Designing an antibody Fv against the Pseudomonas TraI C-terminal domain

How does an antibody grip a site made mostly of loops, where acidic, basic and amide side chains mingle with a few nonpolar ones? Polar groups are comfortable in water, so a binder that covers them must replace the hydrogen bonds they lose. That is the problem posed by this target, a putative conjugal transfer nickase/helicase TraI C-terminal domain-containing protein from Pseudomonas.

Target sequence: MGGAFIAWVKAGAASHKLIINDTKALIHTVDDTAMLVTPGIFKRYVLEHPELEKIVGKPGTAAWQHVQRAFEKEKSHQKTSKQLNIWTYDVIGPRKTTQLRGYLLLDPKLIFPEQPMNNPSLRRVTEGAAE

Starting Fv: VH: QVQLVQSGAEVKKPGASVKVSCKASGYPFTSYHLSWVRQAPGQGLEWMGVIRYDGSTKYAQKLQGRVTMTTDTSTSTAYMELRSLRSDDTAVYYCARSSLRGLGVWGQGTTVTVSS VL: DIQMTQSPSSLSASVGDRVTITCRASEDILHYLSWYQQKPGKAPKLLIYAAKFLQTGVPSRFSGSGSGTDFTLTISSLQPEDFATYYCQQSYGRTTFGQGTKLEIK

The predicted pose of the binder on its target:
């Protein structure tokens, strides 16, 4: 499940089915890596794979949460200095600042054969171990 | 094409100050932090400090009080000033672009010689 | 500050040899370790990030491994252009470098 999700993100980025660095994008380039916006990226995966609602949508747990847990078990993501999984970024807009939360990949080559430039509108809020 | 181009070599006397510039091109300047690293002749790499995208700084404890790092975002240029120079400050000074990967892009280095 | 200790301090090896350089952190730094190559008169060049991933343009004969406190850089088949000094660097806390490993081709 986690590997299939990552492959789906890679294919969606390559085909432009998943937009990148737009205000509504679920994938951003930050800190020389890829950010996957949570919960949106997992909900989008379930929306495109409705069979998952039948298998994993048992009472008490949503299907997208099973995808999220499967992704975390791949251990493809960076942890914060407090060993948390999720990073927070400010989105600097022309009139206001909002926030996004997501996972940072250890290796952006998992989804980008060539890393795009960082999205200049995002600023890291979560204190990382680096700097 | 990402580049960091540093100012030229400097010869200084003990007690003087030096200010090295680092001009960035080919990337969004405020999307990265910038570190300064020096290397005395025949020695290893010594981290001096970092200036973050918001202008905040963190310096190596050994240099606290003698170093000031600044940026000019309108010219995409970073500056490192080292004051009260001593002969053991003789080194090559590098700027390097910082991210969660580490120091992915380096300037060419600036030789600073401190001699009487 | 976190201390980074490299072993060996220097070594000589022949073209085609497998070379291993180790780096030990004084505390758990997770995956926040990078490896650099520096040739005489040149700036350092990033080789490996996050302990094991190759920077773009780095030959596949270079590899990194480890997590926590013990890390290894391996060159699987040494080439003449690999003559250099190698540094590890942690970025978990305030940045520190290992003391360097000088690799001589012989």
């Amino acid at each position: 499940m986690g590997g299939a999700f990552i492959a789906w993100v890679k294919a969606g980025a390559a085909s432009h089915k998943l937009i990148i660095n737009d205000t509504k994008a679920l994938i951003h380039t930050v800190d020389d890596t890829a950010m996957l916006v949570t919960p949106g990226i997992f909900k989008r995966y379930v929306l495109e794979h409705p069979e998952l609602e039948k298998i994993v949508g048992k009472p008490g747990t949503a299907a997208w949460q099973h995808v999220q847990r499967a992704f975390e078990k791949e251990k493809s993501h960076q942890k914060t200095s407090k060993q948390l999984n999720i990073w927070t970024y400010d989105v600097i807009g022309p009139r206001k600042t909002t926030q996004l939360r997501g996972y940072l990949l250890l290796d952006p080559k998992l989804i980008f054969p060539e890393q795009p430039m960082n999205n200049p509108s995002l600023r890291r809020v979560t204190e990382g171990a680096a700097e | 094409q990402v580049q960091l181009v540093q100012s030229g070599a400097e010869v200084k006397k003990p007690g003087a100050s030096v200010k090295v510039s680092c001009k960035a091109s080919g990337y969004p300047f405020t999307s990265y932090h910038l570190s300064w690293v020096r290397q005395a002749p025949g020695q290893g790499l010594e981290w001096m400090g970092v200036i973050r995208y918001d202008g905040s700084t963190k310096y190596a404890q050994k240099l606290q009080g003698r170093v000031t790092m600044t940026t000019d975002t309108s010219t995409s240029t970073a500056y490192m000033e080292l004051r009260s120079l001593r002969s053991d400050d003789t080194a090559v000074y590098y700027c390097a672009r910082s991210s969660l990967r580490g120091l992915g892009v380096w300037g060419q280095g600036t030789t600073v010689t401190v001699s009487s | 500050d976190i201390q980074m200790t490299q072993s060996p301090s220097s070594l000589s090896a022949s073209v085609g040899d497998r070379v291993t350089i180790t780096c030990r952190a004084s505390e758990d730094i997770l995956h926040y370790l990078s490896w650099y190559q520096q040739k005489p008169g040149k700036a350092p060049k990033l080789l490996i990030y996050a302990a094991k991933f190759l920077q773009t343009g780095v030959p596949s004969r270079f590899s990194g491994s480890g997590s926590g406190t013990d890390f290894t850089l391996t060159i699987s088949s040494l080439q003449p252009e690999d003559f250099a000094t190698y540094y590890c660097q942690q970025s978990y806390g305030r940045t520190t470098f290992g003391q360097g490993t000088k690799l001589e081709i012989k």

Every structure here, and every verdict on whether an edit helps or harms binding, is computed rather than measured. Numbering runs sequentially along each chain, without an antibody numbering scheme. Each mutant is made from the best design so far, called the template, and compared with it.

1. Q: What happens with light-chain Y49W, L54E, S91Y and G93F? A: The mutant is strongly disfavored by the calculation. In the template, light-chain Y49 hydrogen-bonds to target D107 and K109, while the backbones of light-chain L54 and S91 bond to target K109 and A130, respectively. Light-chain G93 has no steady partner. The mutant cannot be placed reliably on the target. Three larger side chains may crowd the interface, but no single edit can be blamed.

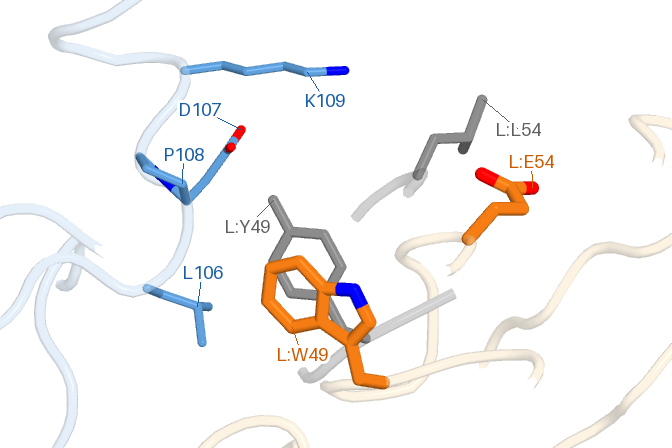
Light-chain Y49W and L54E near target L106, D107, P108 and K109, with old side chains gray, new ones orange and target residues blue. Only one of the repeated predictions is pictured each time, with dashes for its possible hydrogen bonds; the text follows the consensus of the predictions, so the two can differ.

2. Q: How does heavy-chain S31T fare? A: It is predicted to boost binding and becomes the template. The serine, in CDR-H1, only grazes target N118, N119 and P120, whereas threonine rests against P120. Threonine keeps the hydroxyl and adds a methyl group, which probably suits the nonpolar proline ring.

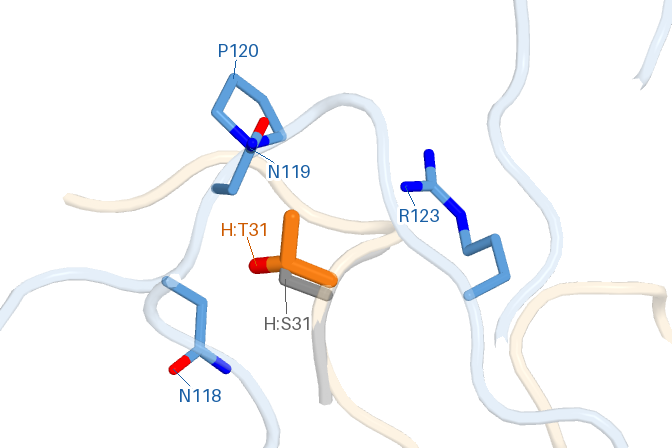
Heavy-chain S31T beside target N118, N119, P120 and R123.

3. Q: What does light-chain F53D do? A: The calculation strongly disfavors it. This CDR-L2 phenylalanine lies against target L106 and D107, and with aspartate no dependable binding arrangement emerges. A carboxylate would be expected to cover the leucine poorly and repel the target's aspartate.

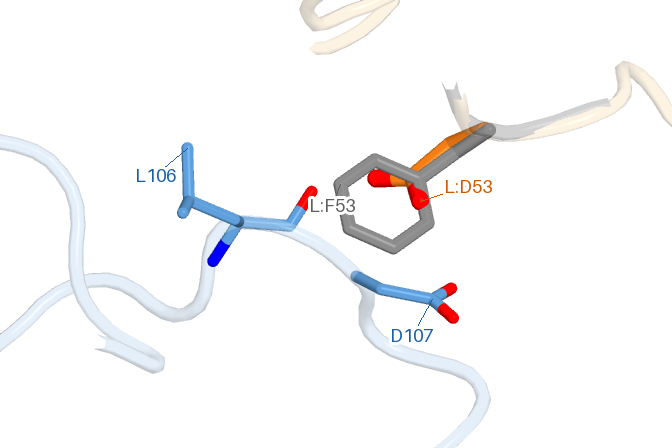
Light-chain F53D laid onto the template's pose, with target L106 and D107.

4. Q: And light-chain F53G, at the same position? A: Predicted binding diminishes sharply. Glycine keeps no steady contact where the ring met target L106 and D107. Since glycine is uncharged, repulsion cannot explain both mutants at this position. Loss of the ring's packing surface is the likelier common cause.

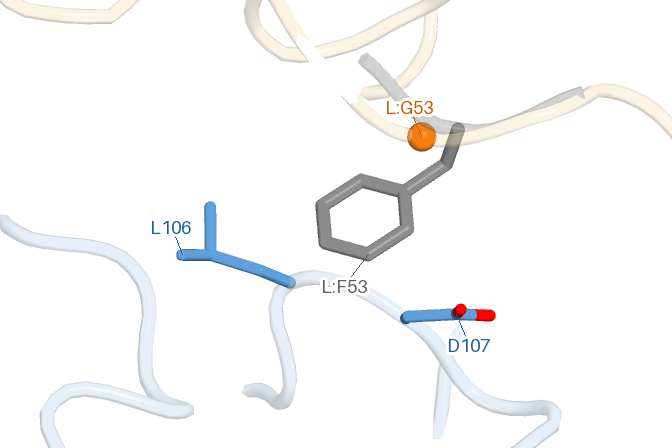
Light-chain F53G beside target L106 and D107.

5. Q: What comes of heavy-chain S98T with light-chain L30I and S91G? A: The calculation favors the trio, and all three edits enter the template. Light-chain G91 makes a backbone-to-backbone hydrogen bond with target A130, which the previous template's serine only brushes. Light-chain I30 keeps the contact with target Q83, and heavy-chain T98 has no steady partner. Elsewhere, heavy-chain R52 gains a salt bridge to target E131 and heavy-chain L100 reaches target Q78, though light-chain Y49 loses its bond to target D107. Glycine may let the target's tail settle closer, but its share is not isolated.

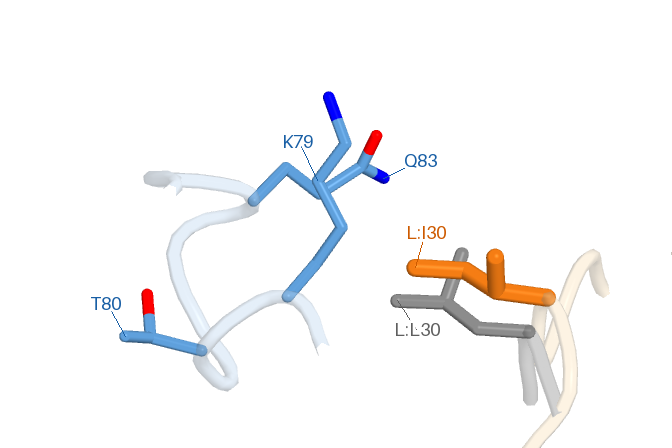
Light-chain L30I with target K79, T80 and Q83.

6. Q: How about heavy-chain T30I and Y32L with light-chain L54T and Y92N? A: This set is predicted to diminish binding greatly. Heavy-chain T30 gives up hydrogen bonds to target R123, and heavy-chain Y32 those to target D32 and N118. Their nonpolar replacements lack hydroxyls and find no lasting contact. Light-chain N92 loses the tyrosine's bond to the target S81 backbone, while light-chain position 54 stays marginal to target K109. A new salt bridge from heavy-chain R97 to target D32 apparently cannot compensate.

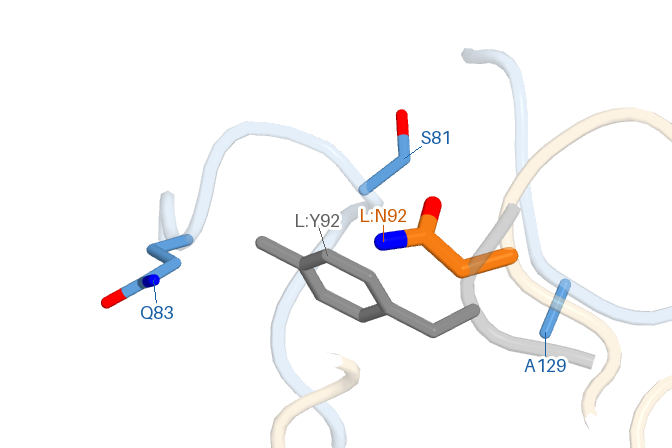
Light-chain Y92N with target S81, Q83 and A129.

7. Q: What follows from heavy-chain Y53E and S99D plus light-chain Y32Q? A: The mutant is heavily disfavored by the calculation. In the template, heavy-chain Y53 bonds to target D90, heavy-chain S99 bonds to target D32 beside D31, and light-chain Y32 bonds to the target K79 backbone. The mutant's placement is uncertain, but both new carboxylates replace partners of aspartates, so repulsion is a plausible contributor.

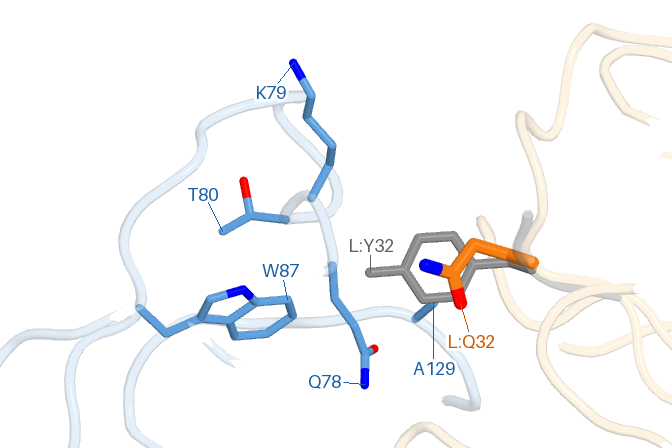
Light-chain Y32Q laid onto the template's pose, with target Q78, K79, T80, W87 and A129.

8. Q: What is the effect of heavy-chain R97E and L100G with light-chain Y32L and G93R? A: Computed binding diminishes steeply. Heavy-chain L100 normally nestles among target D31, Q78, W87, R124, G128 and A129, a space glycine would leave empty. Light-chain L32 lacks the hydroxyl for bonding to target K79, and heavy-chain E97 would put an acid near target D32. Light-chain G93 only skims target E131. With no trustworthy model of this complex, these explanations remain inferences.

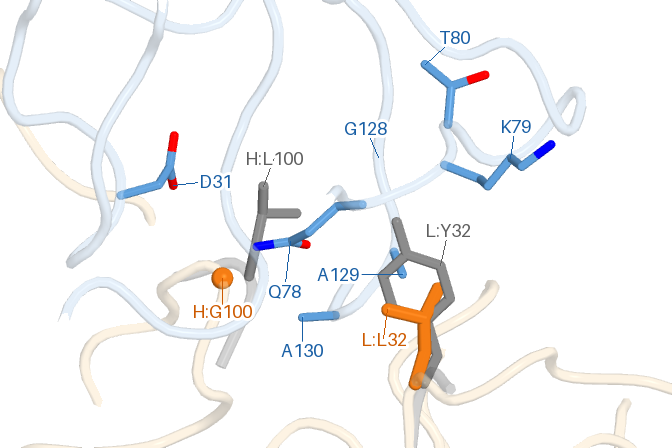
Heavy-chain L100G and light-chain Y32L laid onto the template's pose, near target D31, Q78, K79 and A129.

9. Q: What does light-chain Y92A do alone? A: It is disfavored by the calculation. The CDR-L3 tyrosine leans on target S81 and hydrogen-bonds to its backbone, and alanine does neither. Light-chain H31 also loses a bond to the target K79 backbone, suggesting that the large polar side chain helps seat neighboring contacts.

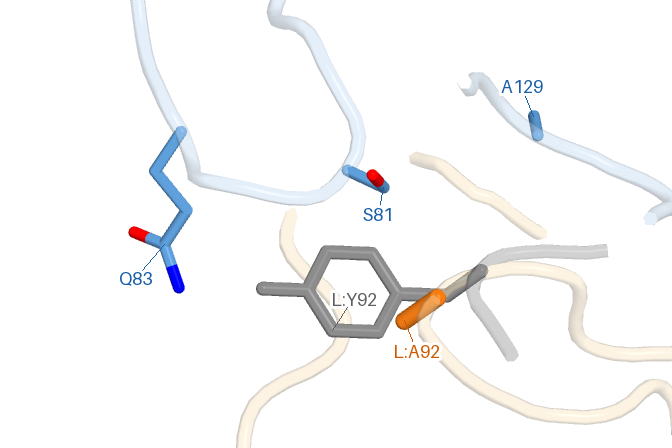
Light-chain Y92A with target S81, Q83 and A129.

10. Q: How do heavy-chain Y53F and R101L fare with light-chain I30V and G91L? A: Together they are predicted to diminish binding severely. Heavy-chain F53 still meets target R123 but has no hydroxyl for target D90. Heavy-chain L101 gives up arginine's hold on target D32, and light-chain V30 no longer reaches target Q83. Light-chain L91 retains the backbone bond to target A130, so that bond does not require glycine. Heavy-chain T30 also loses its bonds to target R123, and the losses seem to outweigh scattered gains.

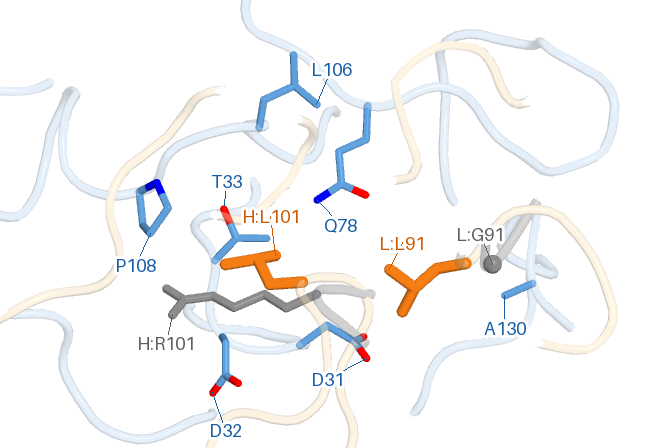
Heavy-chain R101L and light-chain G91L near target D32, Q78, L106 and A130.

11. Q: What about heavy-chain R52Y, S99L and R101H with light-chain F53H? A: The calculation disfavors this mutant by a wide margin. In the template, heavy-chain R52 pairs with target E131, heavy-chain S99 and R101 bond to target D32, and light-chain F53 covers target L106. The mutant adopts no convincing position. Removing two positive charges and a hydroxyl from beside target acids probably hurts, as may the more polar ring beside the leucine.

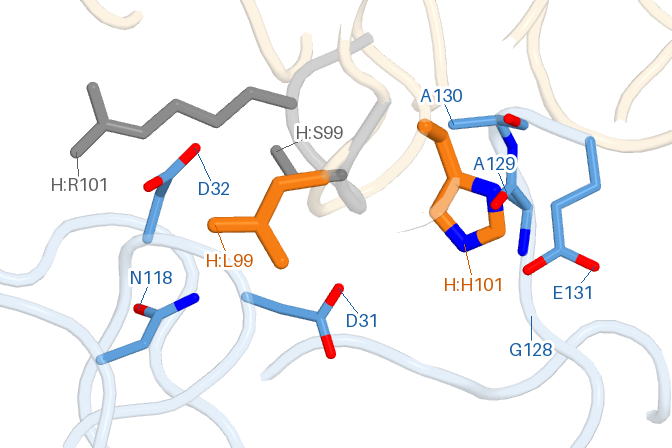
Heavy-chain R101H and S99L laid onto the template's pose, near target D31, D32, N118 and E131.

12. Q: Where do heavy-chain T31S and K58N with light-chain Y92A lead? A: Predicted binding is greatly diminished. Heavy-chain S31 loosens the contact with target P120, neutral heavy-chain N58 loses lysine's salt bridge to target E127, and light-chain A92 lets go of target S81. The bridge from heavy-chain R52 to target E131 also disappears. The serine and alanine are each already the poorer choice in single-edit comparisons, so the cost of the asparagine itself is unclear.

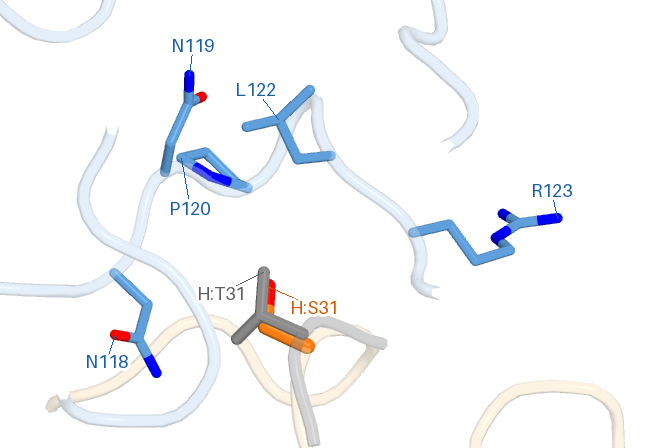
Heavy-chain T31S with target N118, N119, P120, L122 and R123.

13. Q: How does light-chain Y32I compare with the template? A: The edit is predicted to diminish binding. This CDR-L1 tyrosine bonds to the target K79 backbone and lies against target A129, while isoleucine merely brushes target Q78. Heavy-chain H33 and V50 also lose contact with target E131. Nonpolar bulk alone seems a poor substitute for tyrosine's reach and hydroxyl.

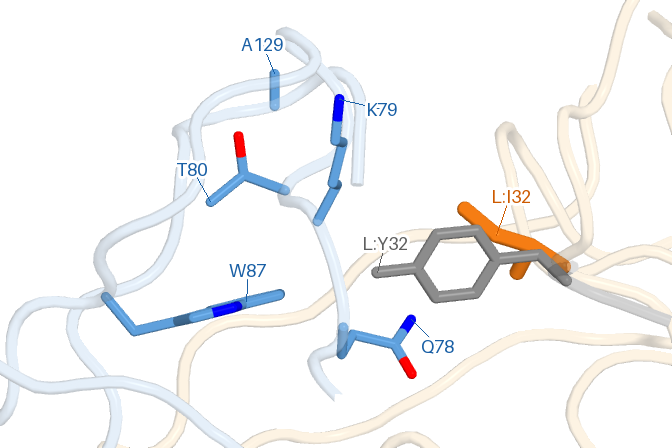
Light-chain Y32I with target Q78, K79, T80, W87 and A129.

14. Q: What happens with heavy-chain L100R? A: It is strongly disfavored by the calculation. Arginine at this CDR-H3 position still contacts target D31, W87 and R124, but loses leucine's contacts with target Q78, G128 and A129. Although the nearby aspartate might seem inviting, the new positive charge lands close to target R124, and repulsion probably contributes. Heavy-chain R52 also loses its salt bridge to target E131.

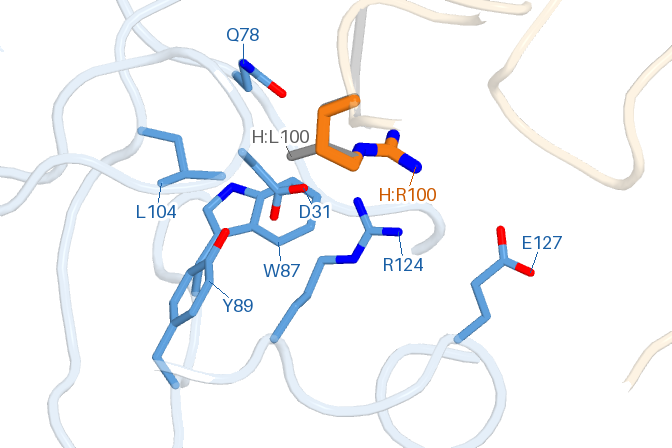
Heavy-chain L100R among target D31, Q78, W87 and R124.

15. Q: What results from heavy-chain Y53N with light-chain I30P, L54K and T56N? A: The calculation disfavors the combination. Heavy-chain N53 stays against target R123 but loses the bond to target D90, and light-chain P30 drops the contact with target Q83. Light-chain K54, like the leucine, scarcely meets target K109. Light-chain N56 gains a hydrogen bond to that target lysine, apparently too little to offset the losses.

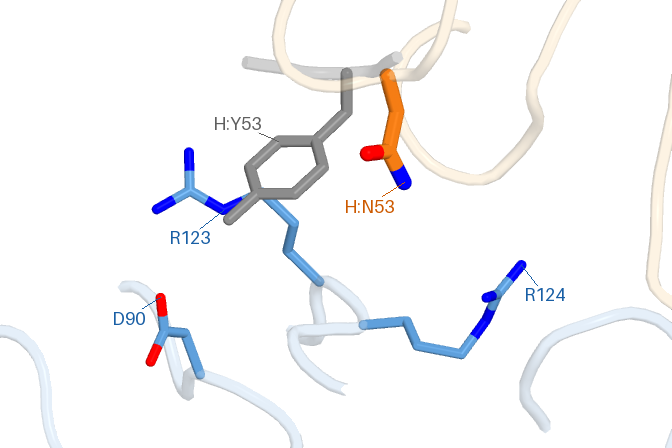
Heavy-chain Y53N with target D90, R123 and R124.

16. Q: How does heavy-chain L100Y fare with light-chain I30L, A50V and Y92H? A: The mutant is predicted to boost binding and becomes the template. Heavy-chain Y100 keeps the contact with target Q78 but trades leucine's other neighbors for target D32, T33 and L106, hydrogen-bonding to the L106 backbone. Light-chain H92 bonds to the backbone of target A129 in place of S81. Light-chain L30 and V50 only graze target Q83 and L106, respectively. Heavy-chain K58 gains a salt bridge to target E131 as heavy-chain H33 loses its bond there. The new tyrosine's blend of packing and hydrogen bonding may help, but the four edits share the credit.

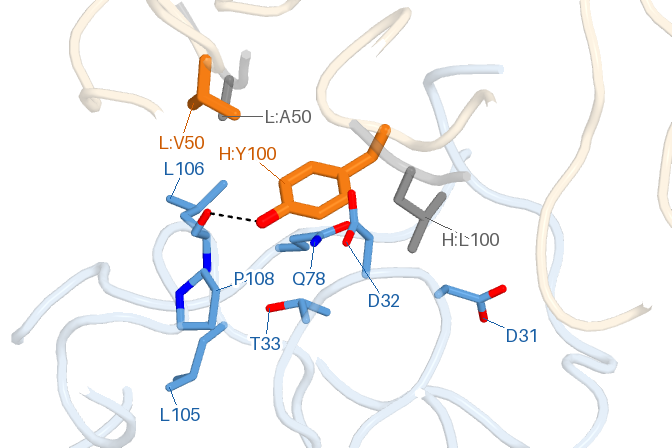
Heavy-chain L100Y and light-chain A50V near target D32, T33, Q78 and L106.

17. Q: What do heavy-chain S99E and Y100F do with light-chain V50A and G91F? A: They are heavily disfavored by the calculation. Heavy-chain E99 puts an acid where serine bonds to target D32, and heavy-chain F100 lacks the hydroxyl for the target L106 backbone. Light-chain F91 adds bulk where glycine bonds to the target E131 backbone, while light-chain V50 has little contact to lose. No reliable complex emerges, and these possible causes cannot be separated.

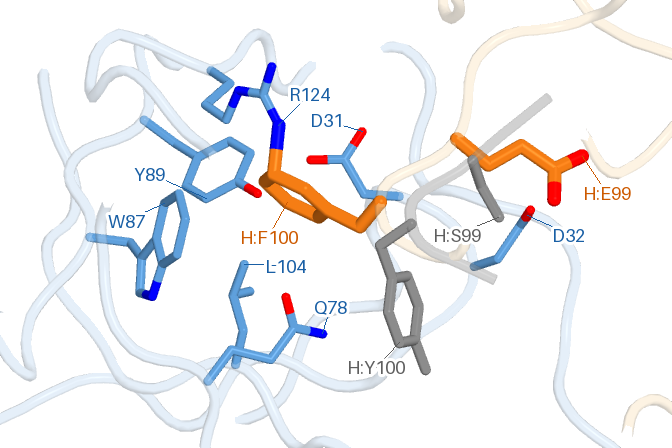
Heavy-chain Y100F and S99E near target D31, D32, Q78, W87 and R124.

The best design overall is mutant 16, which has a confidently predicted interface and is strongly favored over the start by the calculation. It carries heavy-chain S31T, S98T and L100Y with light-chain A50V, S91G and Y92H. Light-chain position 30 is back to its original leucine.

Final Fv: VH: QVQLVQSGAEVKKPGASVKVSCKASGYPFTTYHLSWVRQAPGQGLEWMGVIRYDGSTKYAQKLQGRVTMTTDTSTSTAYMELRSLRSDDTAVYYCARTSYRGLGVWGQGTTVTVSS VL: DIQMTQSPSSLSASVGDRVTITCRASEDILHYLSWYQQKPGKAPKLLIYVAKFLQTGVPSRFSGSGSGTDFTLTISSLQPEDFATYYCQQGHGRTTFGQGTKLEIK

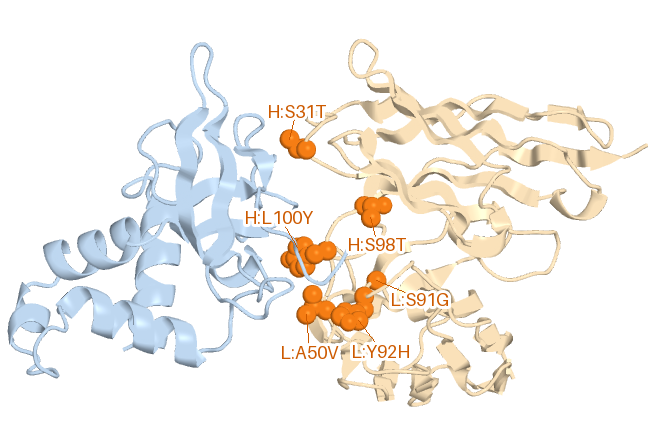
The final complex, with the target pale blue, the binder pale orange and side chains that differ from the start as orange spheres.

What does this target want from a binder? Around target D32, the predictions favor hydrogen-bond donors and positive charge, supplied by heavy-chain Y32, S99 and R101. Heavy-chain R52 and K58 similarly meet target E131. Heavy-chain position 100 appears to suit a large uncharged side chain, with tyrosine in the best combination.

Single edits give the firmest guidance: threonine at heavy-chain 31 against target P120, phenylalanine at light-chain 53 over target L106, and tyrosine at light-chain 32 beside target A129. The favored designs also keep a hydrogen-bonding ring at light-chain 92. Less certain, because they change only in groups, are the preferences for heavy-chain Y53 against target R123, light-chain Y49 by target D107 and K109, and a small residue at light-chain 91 beside the target's tail.

The predictions argue against trimming the contacting rings to small or aliphatic side chains, placing arginine beside target R124 and, more tentatively, adding acids near the target's aspartates.